A single tyrosine, carried on a loop beside a proline, stands out among the phenylalanines and glycines of this site on the FKBP-type PPIase domain of trigger factor from Nitratiruptor sp. The binder is a helical minibinder of 92 residues. All structures and effects on binding described here come from computational prediction, not from experiment.

Target sequence: GDLVVIDFKGTLEDGSEIEGGSAQNFELRLGSGQFIPGFEEQVEGMKKGETKTIEVTFPEDYPNKELAGKKANFEVTLHTIKEKEKI

Starting design: SELRRALRVLRNGLEALENMMRMSPRKLSKVVKYLRFFMQMAKRYISPRDLRETYRLIERGEAREAVRRMYRVFRRQYEYIRRRYERARRAQ

A model of the two together, with the target as the first chain:
């Protein structure tokens, strides 16, 4: 999948910010499976410059116990879509 | 403060890594993919070399060693930041 450059900011259902749950200019390869379930699917189809709030649920087996099993909202801004680089 | 925030991020990371180190091989193989997300969120505390080396371990299927390496990295960074925080607090 494509490499996208996004900002994201995560909050739990109670409105509290997730520590370490935000980033700017984060590079994500869509379809890689490296993000929590539901995240990449909701970013797919976003247009350059679009901001969207997505809802995800951290897996129950997520290594950080403070987040495991919890719902979170991520405000995502897509900056750039980069095609795969070749050599 | 920035130092206090860094300590919270690193402490949360250490707890997650400790949990991963206690997992059975089967469970670890299921969750190791989240290590990449975890490393990206904490990228500012991880040297480029450590990122590359840990990614290589994951790609080779050496999940336990990747987790152990990242644990050592986070522990080192945590102690470094903790000492700076304590010095700043005493200097007031």
């Amino acid at each position: 999948g494509d490499l996208v450059v996004i900002d994201f900011k995560g909050t739990l259902e109670d409105g509290s910010e997730i520590e370490g749950g935000s980033a700017q200019n984060f590079e994500l390869r869509l379809g890689s499976g490296q993000f929590i379930p539901g995240f990449e699917e909701q970013v797919e189809g976003m247009k350059k410059g679009e901001t969207k709030t997505i809802e995800v649920t951290f897996p129950e087996d997520y290594p950080n116990k403070e987040l495991a099993g919890k719902k979170a909202n991520f405000e995502v801004t897509l900056h750039t879509i980069k095609e795969k680089e070749k050599i | 403060s920035e130092l206090r925030r860094a300590l919270r991020v690193l402490r949360n990371g250490l707890e997650a890594l400790e949990n991963m180190m206690r997992m059975s091989p089967r469970k670890l193989s299921k969750v190791v993919k989240y290590l990449r997300f975890f490393m990206q969120m904490a990228k500012r505390y991880i040297s480029p070399r450590d990122l590359r080396e840990t990614y290589r371990l994951i790609e080779r299927g050496e999940a336990r060693e990747a987790v152990r390496r990242m644990y050592r990295v986070f522990r080192r960074q945590y102690e470094y930041i903790r000492r700076r925080y304590e010095r700043a607090r005493r200097a007031q």

Each mutant is built on the best design so far, called the reference, and compared with it. Mutations are always in the binder. The first reference is the starting design, which the prediction cannot place reliably on the target.

## Mutant 1

With Asn12→His and Ala16→Ile in helix 1, and Arg36→Gln and Phe37→Leu in helix 2, the design is expected to be a weaker binder. Neither it nor the reference has a dependable pose, so contacts cannot explain the decline. The mutations are dropped.

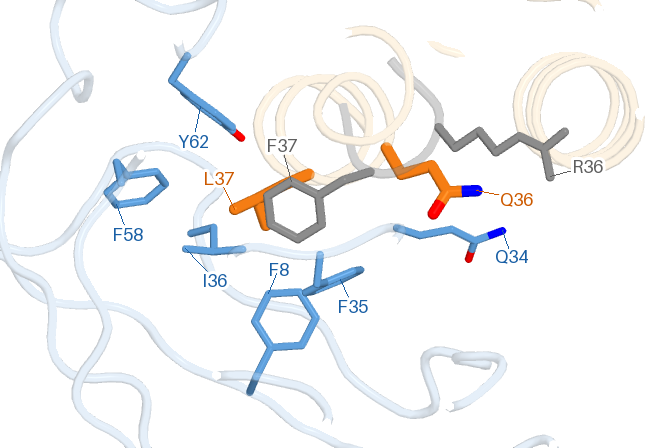
Phe37→Leu and Arg36→Gln near target Phe8, Gln34, Phe35 and Ile36, with old side chains in gray, new ones in orange and target residues in blue. The close-ups each come from a single predicted structure, whose polar contacts are dashed; only those that persist from model to model count as bonds in the text.

## Mutant 2

Met41→Leu, in helix 2, leaves predicted affinity about the same. A branched hydrophobic side chain replaces a flexible one, and the binder's placement stays uncertain. The reference keeps methionine.

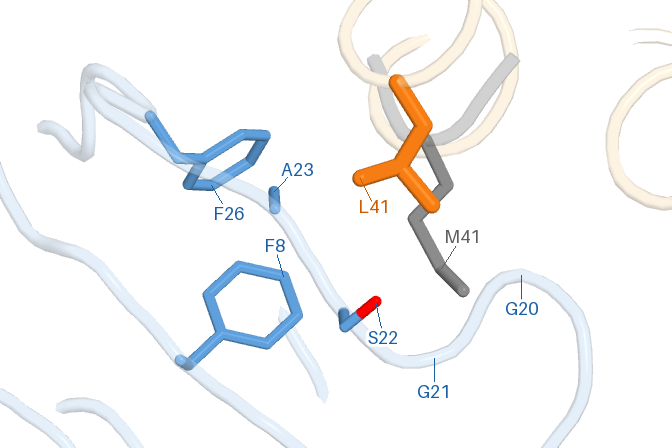
Met41→Leu with target Phe8, Gly20, Gly21 and Phe26.

## Mutant 3

Arg8→Lys in helix 1 and Met41→Ile in helix 2 together have a neutral predicted effect. Both are conservative, preserving a positive charge and a hydrophobic side chain respectively. No defined interface emerges, and neither is retained.

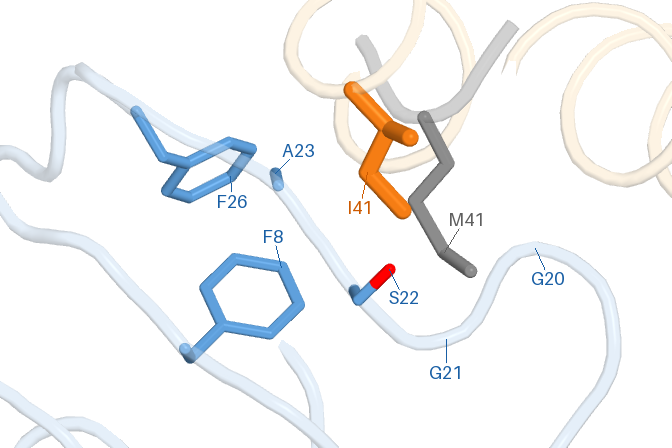
Met41→Ile with target Phe8, Gly20, Gly21 and Phe26.

## Mutant 4

Val9→Ile is expected to make little difference to affinity. It enlarges a helix 1 side chain by one carbon, and the binder still has no settled position on the target. The reference stands.

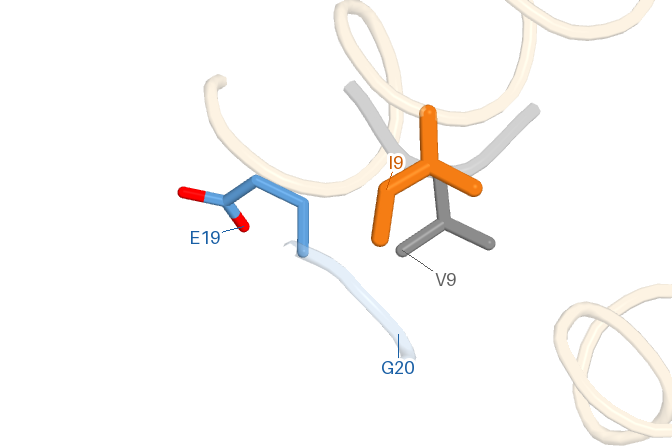
Val9→Ile beside target Glu19 and Gly20.

## Mutant 5

The combination of Ala16→Arg in helix 1 and Val31→Asn in helix 2 is predicted to bind more weakly. Both put polar side chains in place of small nonpolar ones, but without a trustworthy pose the loss cannot be traced to any contact. The pair is discarded.

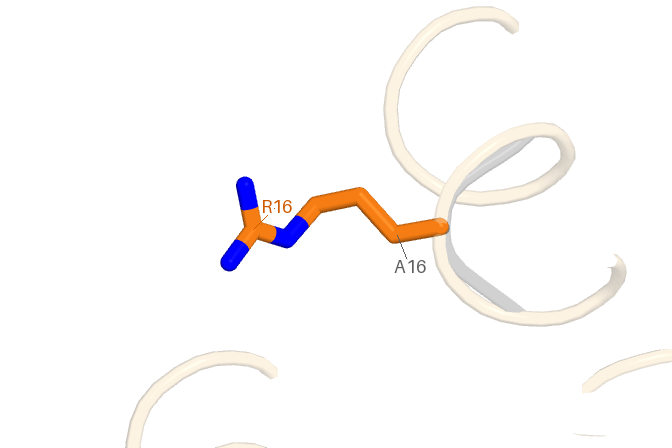
Ala16→Arg, with the old binder laid onto the new pose and no target residue near enough to draw.

## Mutant 6

Predicted affinity falls with Ala16→Leu and Met20→Arg, both in helix 1. The first adds hydrophobic bulk and the second adds charge. The interface remains unresolved, their effects cannot be separated, and neither is kept.

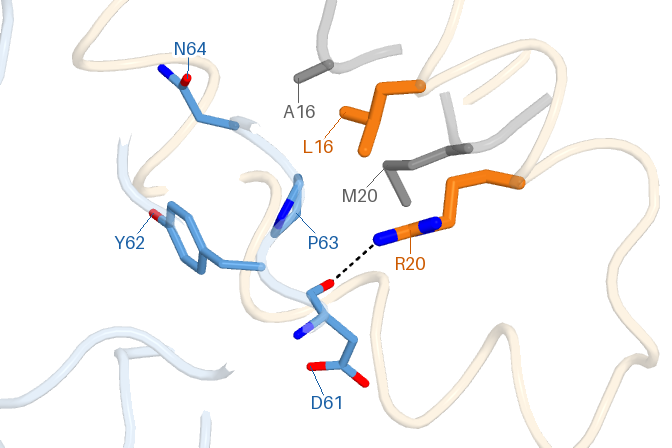
Ala16→Leu and Met20→Arg near target Asp61, Tyr62, Pro63 and Asn64.

## Mutant 7

For Ala16→Val with Phe37→Arg, the predicted effect is negative. Valine favors a helix less than alanine does, and arginine replaces an aromatic ring with a charge. Either could matter, but the pose is too uncertain to say. The reference is unchanged.

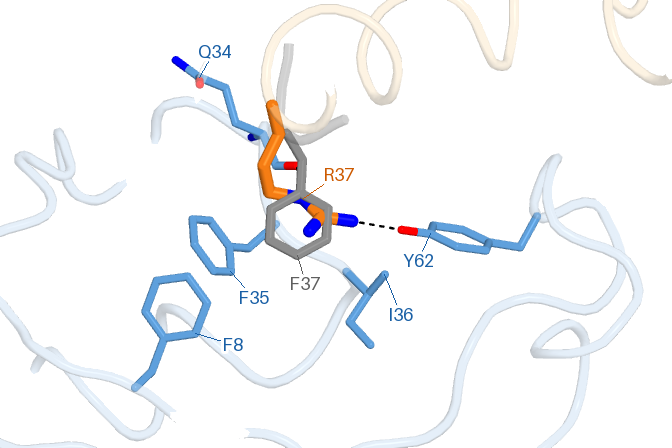
Phe37→Arg with target Phe8, Phe35, Ile36 and Tyr62.

## Mutant 8

Asn12→Tyr and Phe37→Glu together are expected to reduce affinity, and again no reliable complex appears. Leucine, arginine and glutamate at binder position 37 have now each accompanied a decline, although always alongside other mutations. This pair is also dropped.

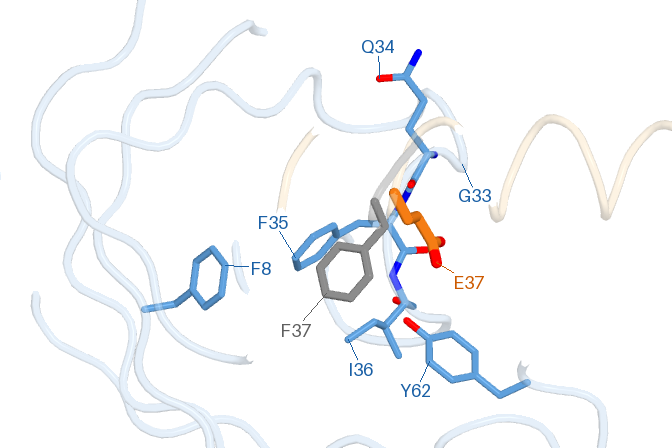
Phe37→Glu with target Phe8, Phe35, Ile36 and Tyr62.

## Mutant 9

Arg36→Leu, in helix 2, is expected to give a much stronger binder. The design now takes up a defined pose, in which Leu36 rests against Gln34 on a target loop. Leucine suits a helix and can cover the nonpolar part of a glutamine side chain, which may help the binder settle, though this modest contact hardly explains so large a gain. The mutant becomes the reference.

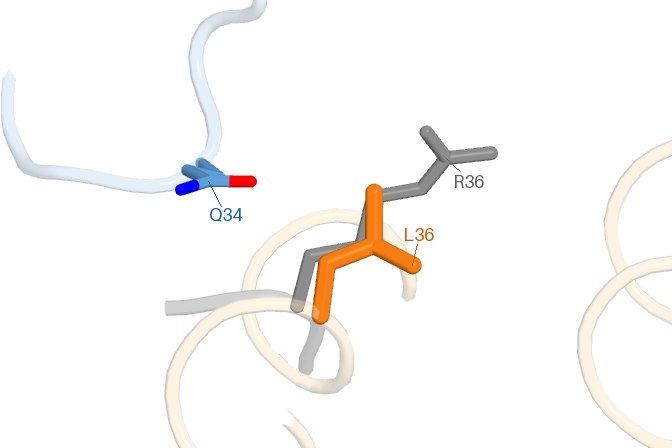
Arg36→Leu against target Gln34.

## Mutant 10

Predicted affinity rises with Asn19→Tyr in helix 1 and Leu35→His, Leu36→Arg and Gln40→His in helix 2. The pose shifts as well.

Binder Asn19 has a hydrogen bond to the backbone of target Pro63 and lies against target Lys65, whereas Tyr19 rests on Pro63, a common pairing of aromatic ring and proline. Leu35 has no steady partner, but His35 meets target Gln34. The restored Arg36 reaches beyond Gln34 to target Phe26 and Phe35 and hydrogen-bonds to the backbone of target Glu27, while its own backbone bonds to that of Gln34. His40 keeps the contact of Gln40 with target Phe26, adds target Phe8 and Ala23, and moves its hydrogen bond from the backbone of Glu27 to that of Ser22.

Elsewhere, binder Lys30 gains a salt bridge with target Asp61, binder Phe37 reaches target Gly21, and binder Tyr34 moves from target Pro63 to Pro37. Binder Val31 leaves Asp61, and a like-charge approach between binder Arg22 and target Lys65 disappears.

Arginine at position 36 is also present in the poorly placed starting design, so its value appears to depend on its neighbors and the pose. No single mutation can take the credit, and all four enter the reference.

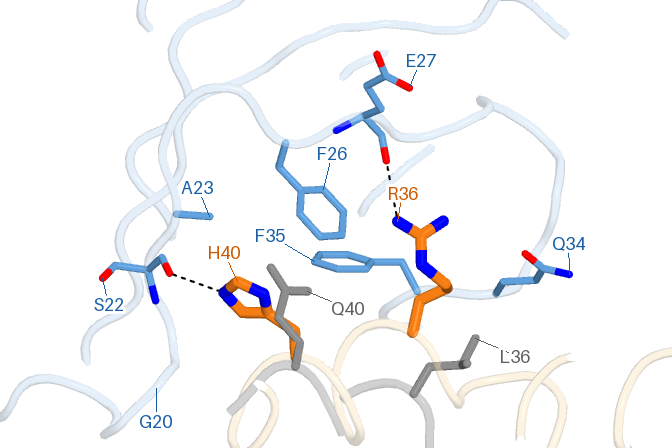
Gln40→His and Leu36→Arg with target Ser22, Phe26, Glu27, Gln34 and Phe35, the old binder laid onto the new pose.

## Mutant 11

Lys33→Tyr, in helix 2, is predicted to bind more weakly. The lysine only grazes target Gly33 and Gln34, while the tyrosine lies against Gly33 and hydrogen-bonds to the backbone of target Ser32. These added contacts do not account for the decline. Losing a positive charge near an acidic target is one possible cause, and Lys33 is retained.

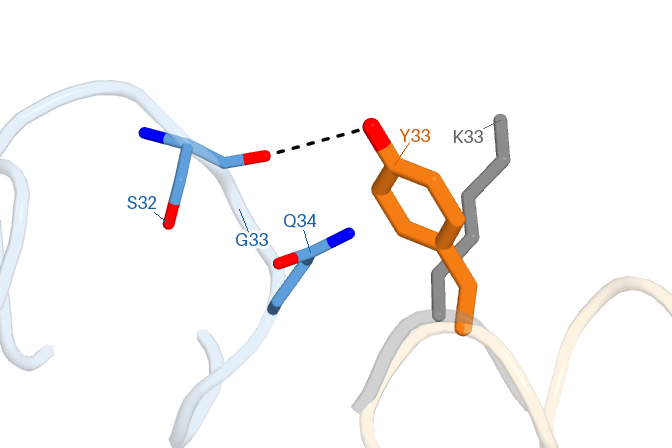
Lys33→Tyr with target Ser32, Gly33 and Gln34.

## Mutant 12

The predicted effect of Arg8→Glu with Lys33→Leu is negative. Binder Arg8 forms a salt bridge with target Glu19, whereas Glu8 carries the same charge as that residue and finds no steady partner. Leu33, like the lysine, only brushes target Gly33 and Gln34, and binder Val9 moves against Glu19. The broken salt bridge is a plausible cause, but both mutations remove positive charge and either may contribute. Neither is carried forward.

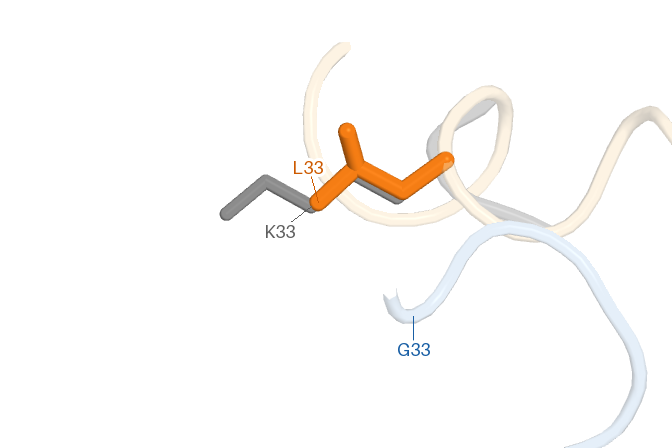
Lys33→Leu beside target Gly33.

## Mutant 13

With Phe37→Ile, predicted affinity falls sharply. Binder Phe37 sits in a hydrophobic pocket formed by target Phe8, Gly21, Phe35, Ile36, Phe58 and Phe74. Isoleucine keeps Phe8, Phe35 and Ile36 and touches target Tyr62, but loses Gly21, Phe58 and Phe74. A new contact between binder Val31 and target Asp61 does not compensate. The shorter, branched side chain probably cannot fill a pocket suited to a flat aromatic ring, and phenylalanine stays.

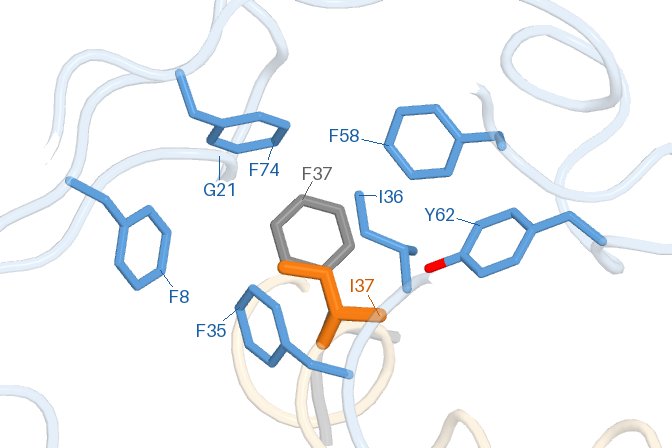
Phe37→Ile among target Phe8, Phe35, Ile36, Phe58, Tyr62 and Phe74.

## Mutant 14

Val9→Leu has essentially no predicted effect on affinity. Valine only skims target Glu19, while leucine lies firmly against it, and binder Asn12 gains contact with target Glu66. Extra contact with these charged loop residues seems to be worth little. The reference keeps valine.

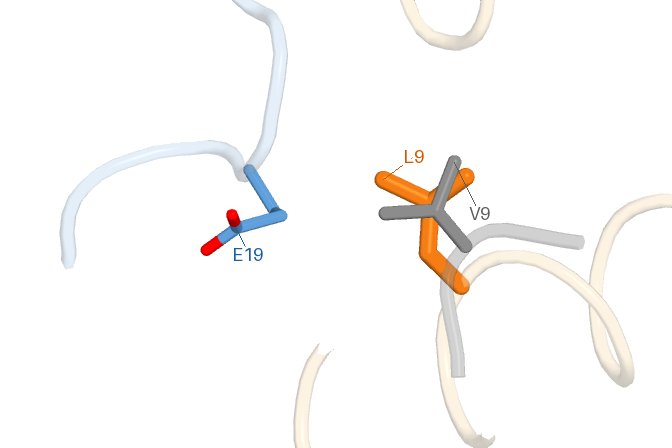
Val9→Leu against target Glu19.

## Mutant 15

Met23→Tyr, in the loop after helix 1, combined with Met41→Gln is expected to give a much weaker binder. Either residue at position 23 makes only glancing contact with target Asp61. Binder Met41 lies against target Gly20 and Leu67. Glutamine keeps Gly20, loses Leu67, and hydrogen-bonds to target Tyr62 and the backbone of target Glu19.

The salt bridges from binder Arg8 to target Glu19 and from binder Lys30 to target Asp61 both disappear, as does the contact of binder Tyr19 with target Pro63. Binder Val31 and Phe38 instead meet Asp61 and Pro63, respectively. A polar residue at position 41 may unsettle the wider interface, but Tyr23 cannot be excluded as a cause. Both mutations are rejected.

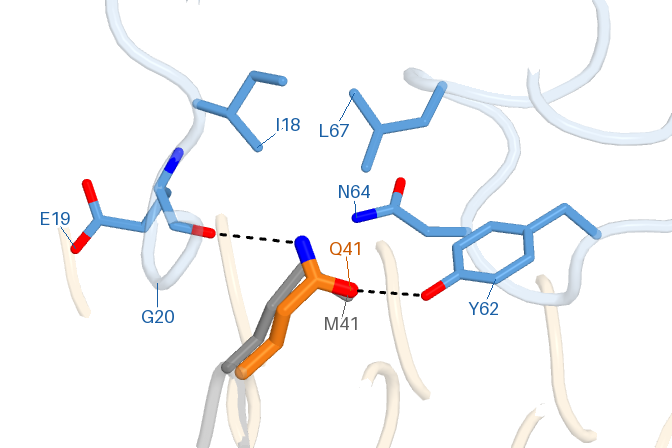
Met41→Gln with target Glu19, Gly20, Tyr62 and Leu67.

## Mutant 16

Glu15→Asp, in helix 1, is predicted to bind about as tightly as the reference. Binder Glu15 forms a salt bridge with target Lys65, while the shorter aspartate makes no lasting contact. This bridge therefore appears to contribute little, at least while the negative charge remains. The mutation is not adopted.

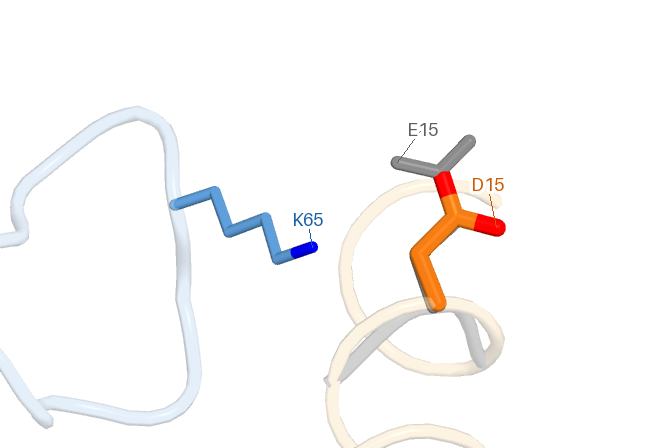
Glu15→Asp near target Lys65.

## Mutant 17

Glu15→Thr with Phe37→Leu is expected to reduce affinity. Threonine gives up the salt bridge to target Lys65. Leu37 still touches target Phe8, Phe35, Ile36 and Phe58, but not Gly21 or Phe74. Binder His40 also loses target Phe8 and binder Met41 loses target Leu67, while binder Val9 gains target Glu19.

Because mutant 16 tolerates losing the same salt bridge, incomplete filling of the pocket is the likelier cause, although this mutant does not isolate it. The reference stands.

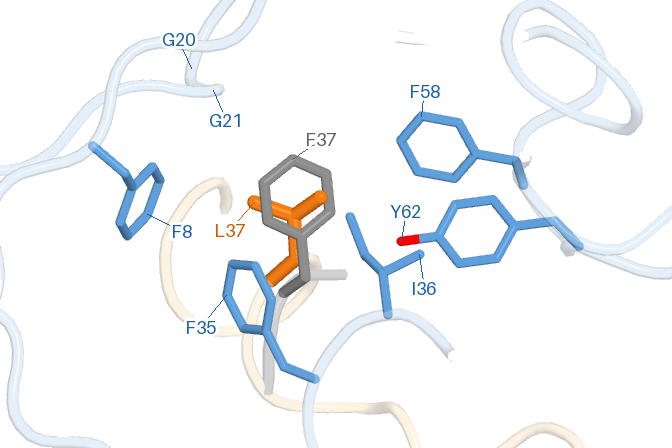
Phe37→Leu among target Phe8, Gly21, Phe35, Ile36 and Phe58.

## Mutant 18

For Phe37→Met, the predicted effect is strongly negative. Methionine reaches target Phe35, Ile36 and Phe74 but misses Phe8, Gly21 and Phe58. Binder Met41 again loses target Leu67, and binder Val9 again gains target Glu19. Like isoleucine and leucine, methionine covers only part of the pocket, which suggests that hydrophobicity without the breadth of a ring is not enough. Phe37 is kept.

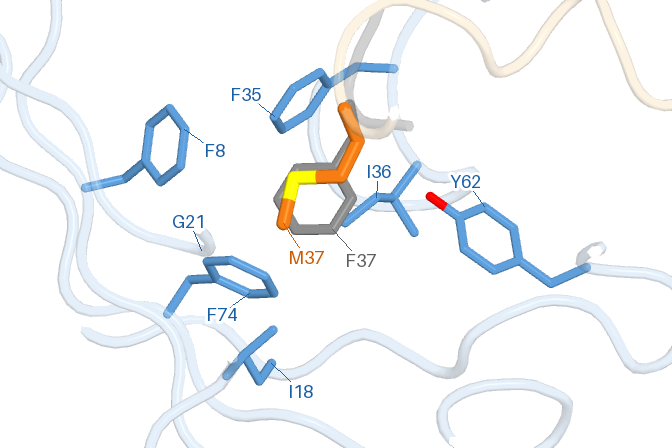
Phe37→Met among target Phe8, Gly21, Phe35, Ile36 and Phe74.

## Mutant 19

Lys27→His and Met41→Leu, both in helix 2, are together expected to enhance affinity. Binder Lys27 merely lies against target Asp61, whereas His27 forms a hydrogen bond with it. Leu41 stays on target Gly20 but gives up Leu67, and binder His40 loses target Ala23.

The new hydrogen bond is a reasonable explanation, but the two mutations are not separated here. Met41→Leu is neutral in mutant 2, though that design lacks a defined pose and says little about this one. Both mutations are carried forward.

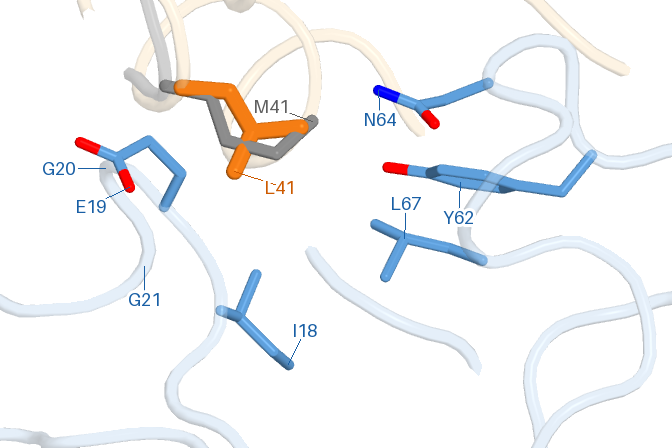
Met41→Leu with target Gly20, Tyr62 and Leu67.

## The final design

Mutant 19 is the best design overall. It is predicted to bind far more tightly than the starting design, and its interface is modelled with confidence. It differs from the start by Asn19→Tyr, Lys27→His, Leu35→His, Gln40→His and Met41→Leu, with position 36 back at arginine.

Final design: SELRRALRVLRNGLEALEYMMRMSPRHLSKVVKYHRFFMHLAKRYISPRDLRETYRLIERGEAREAVRRMYRVFRRQYEYIRRRYERARRAQ

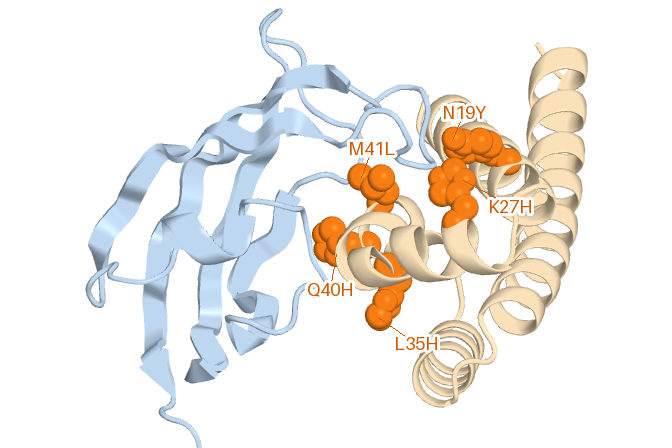
The final complex, with the target in pale blue, the binder in pale orange and side chains that differ from the start as orange spheres.

## What the target wants from a binder

The predictions most clearly favor phenylalanine at binder position 37, filling the pocket of target Phe8, Gly21, Phe35, Ile36, Phe58 and Phe74. Beside it, they favor side chains that can both lie against aromatic rings and hydrogen-bond to exposed backbone. Binder Arg36 does this with target Phe26, Phe35 and Glu27, and binder His40 with target Phe8, Phe26 and Ser22. A nonpolar residue at binder position 41 covers target Gly20, while binder Tyr34 and His35 meet target Pro37 and Gln34.

On the target's tyrosine loop, the favored design surrounds Pro63 with binder Ala16, Tyr19, Met20 and Val31, and bonds the backbone of binder Phe38 to Tyr62. Acidic target residues receive positive or hydrogen-bonding partners: binder Arg8 for Glu19, and binder Lys30 and His27 for Asp61. Most of these preferences rest on the modelled structure or on combined mutations, so they are less certain than that for Phe37.

The predictions argue against aliphatic replacements for binder Phe37 and against tyrosine in place of Lys33. More tentatively, they disfavor an acid at binder position 8 and glutamine at position 41. A larger side chain at position 9 or a salt bridge from position 15 is expected to add little affinity.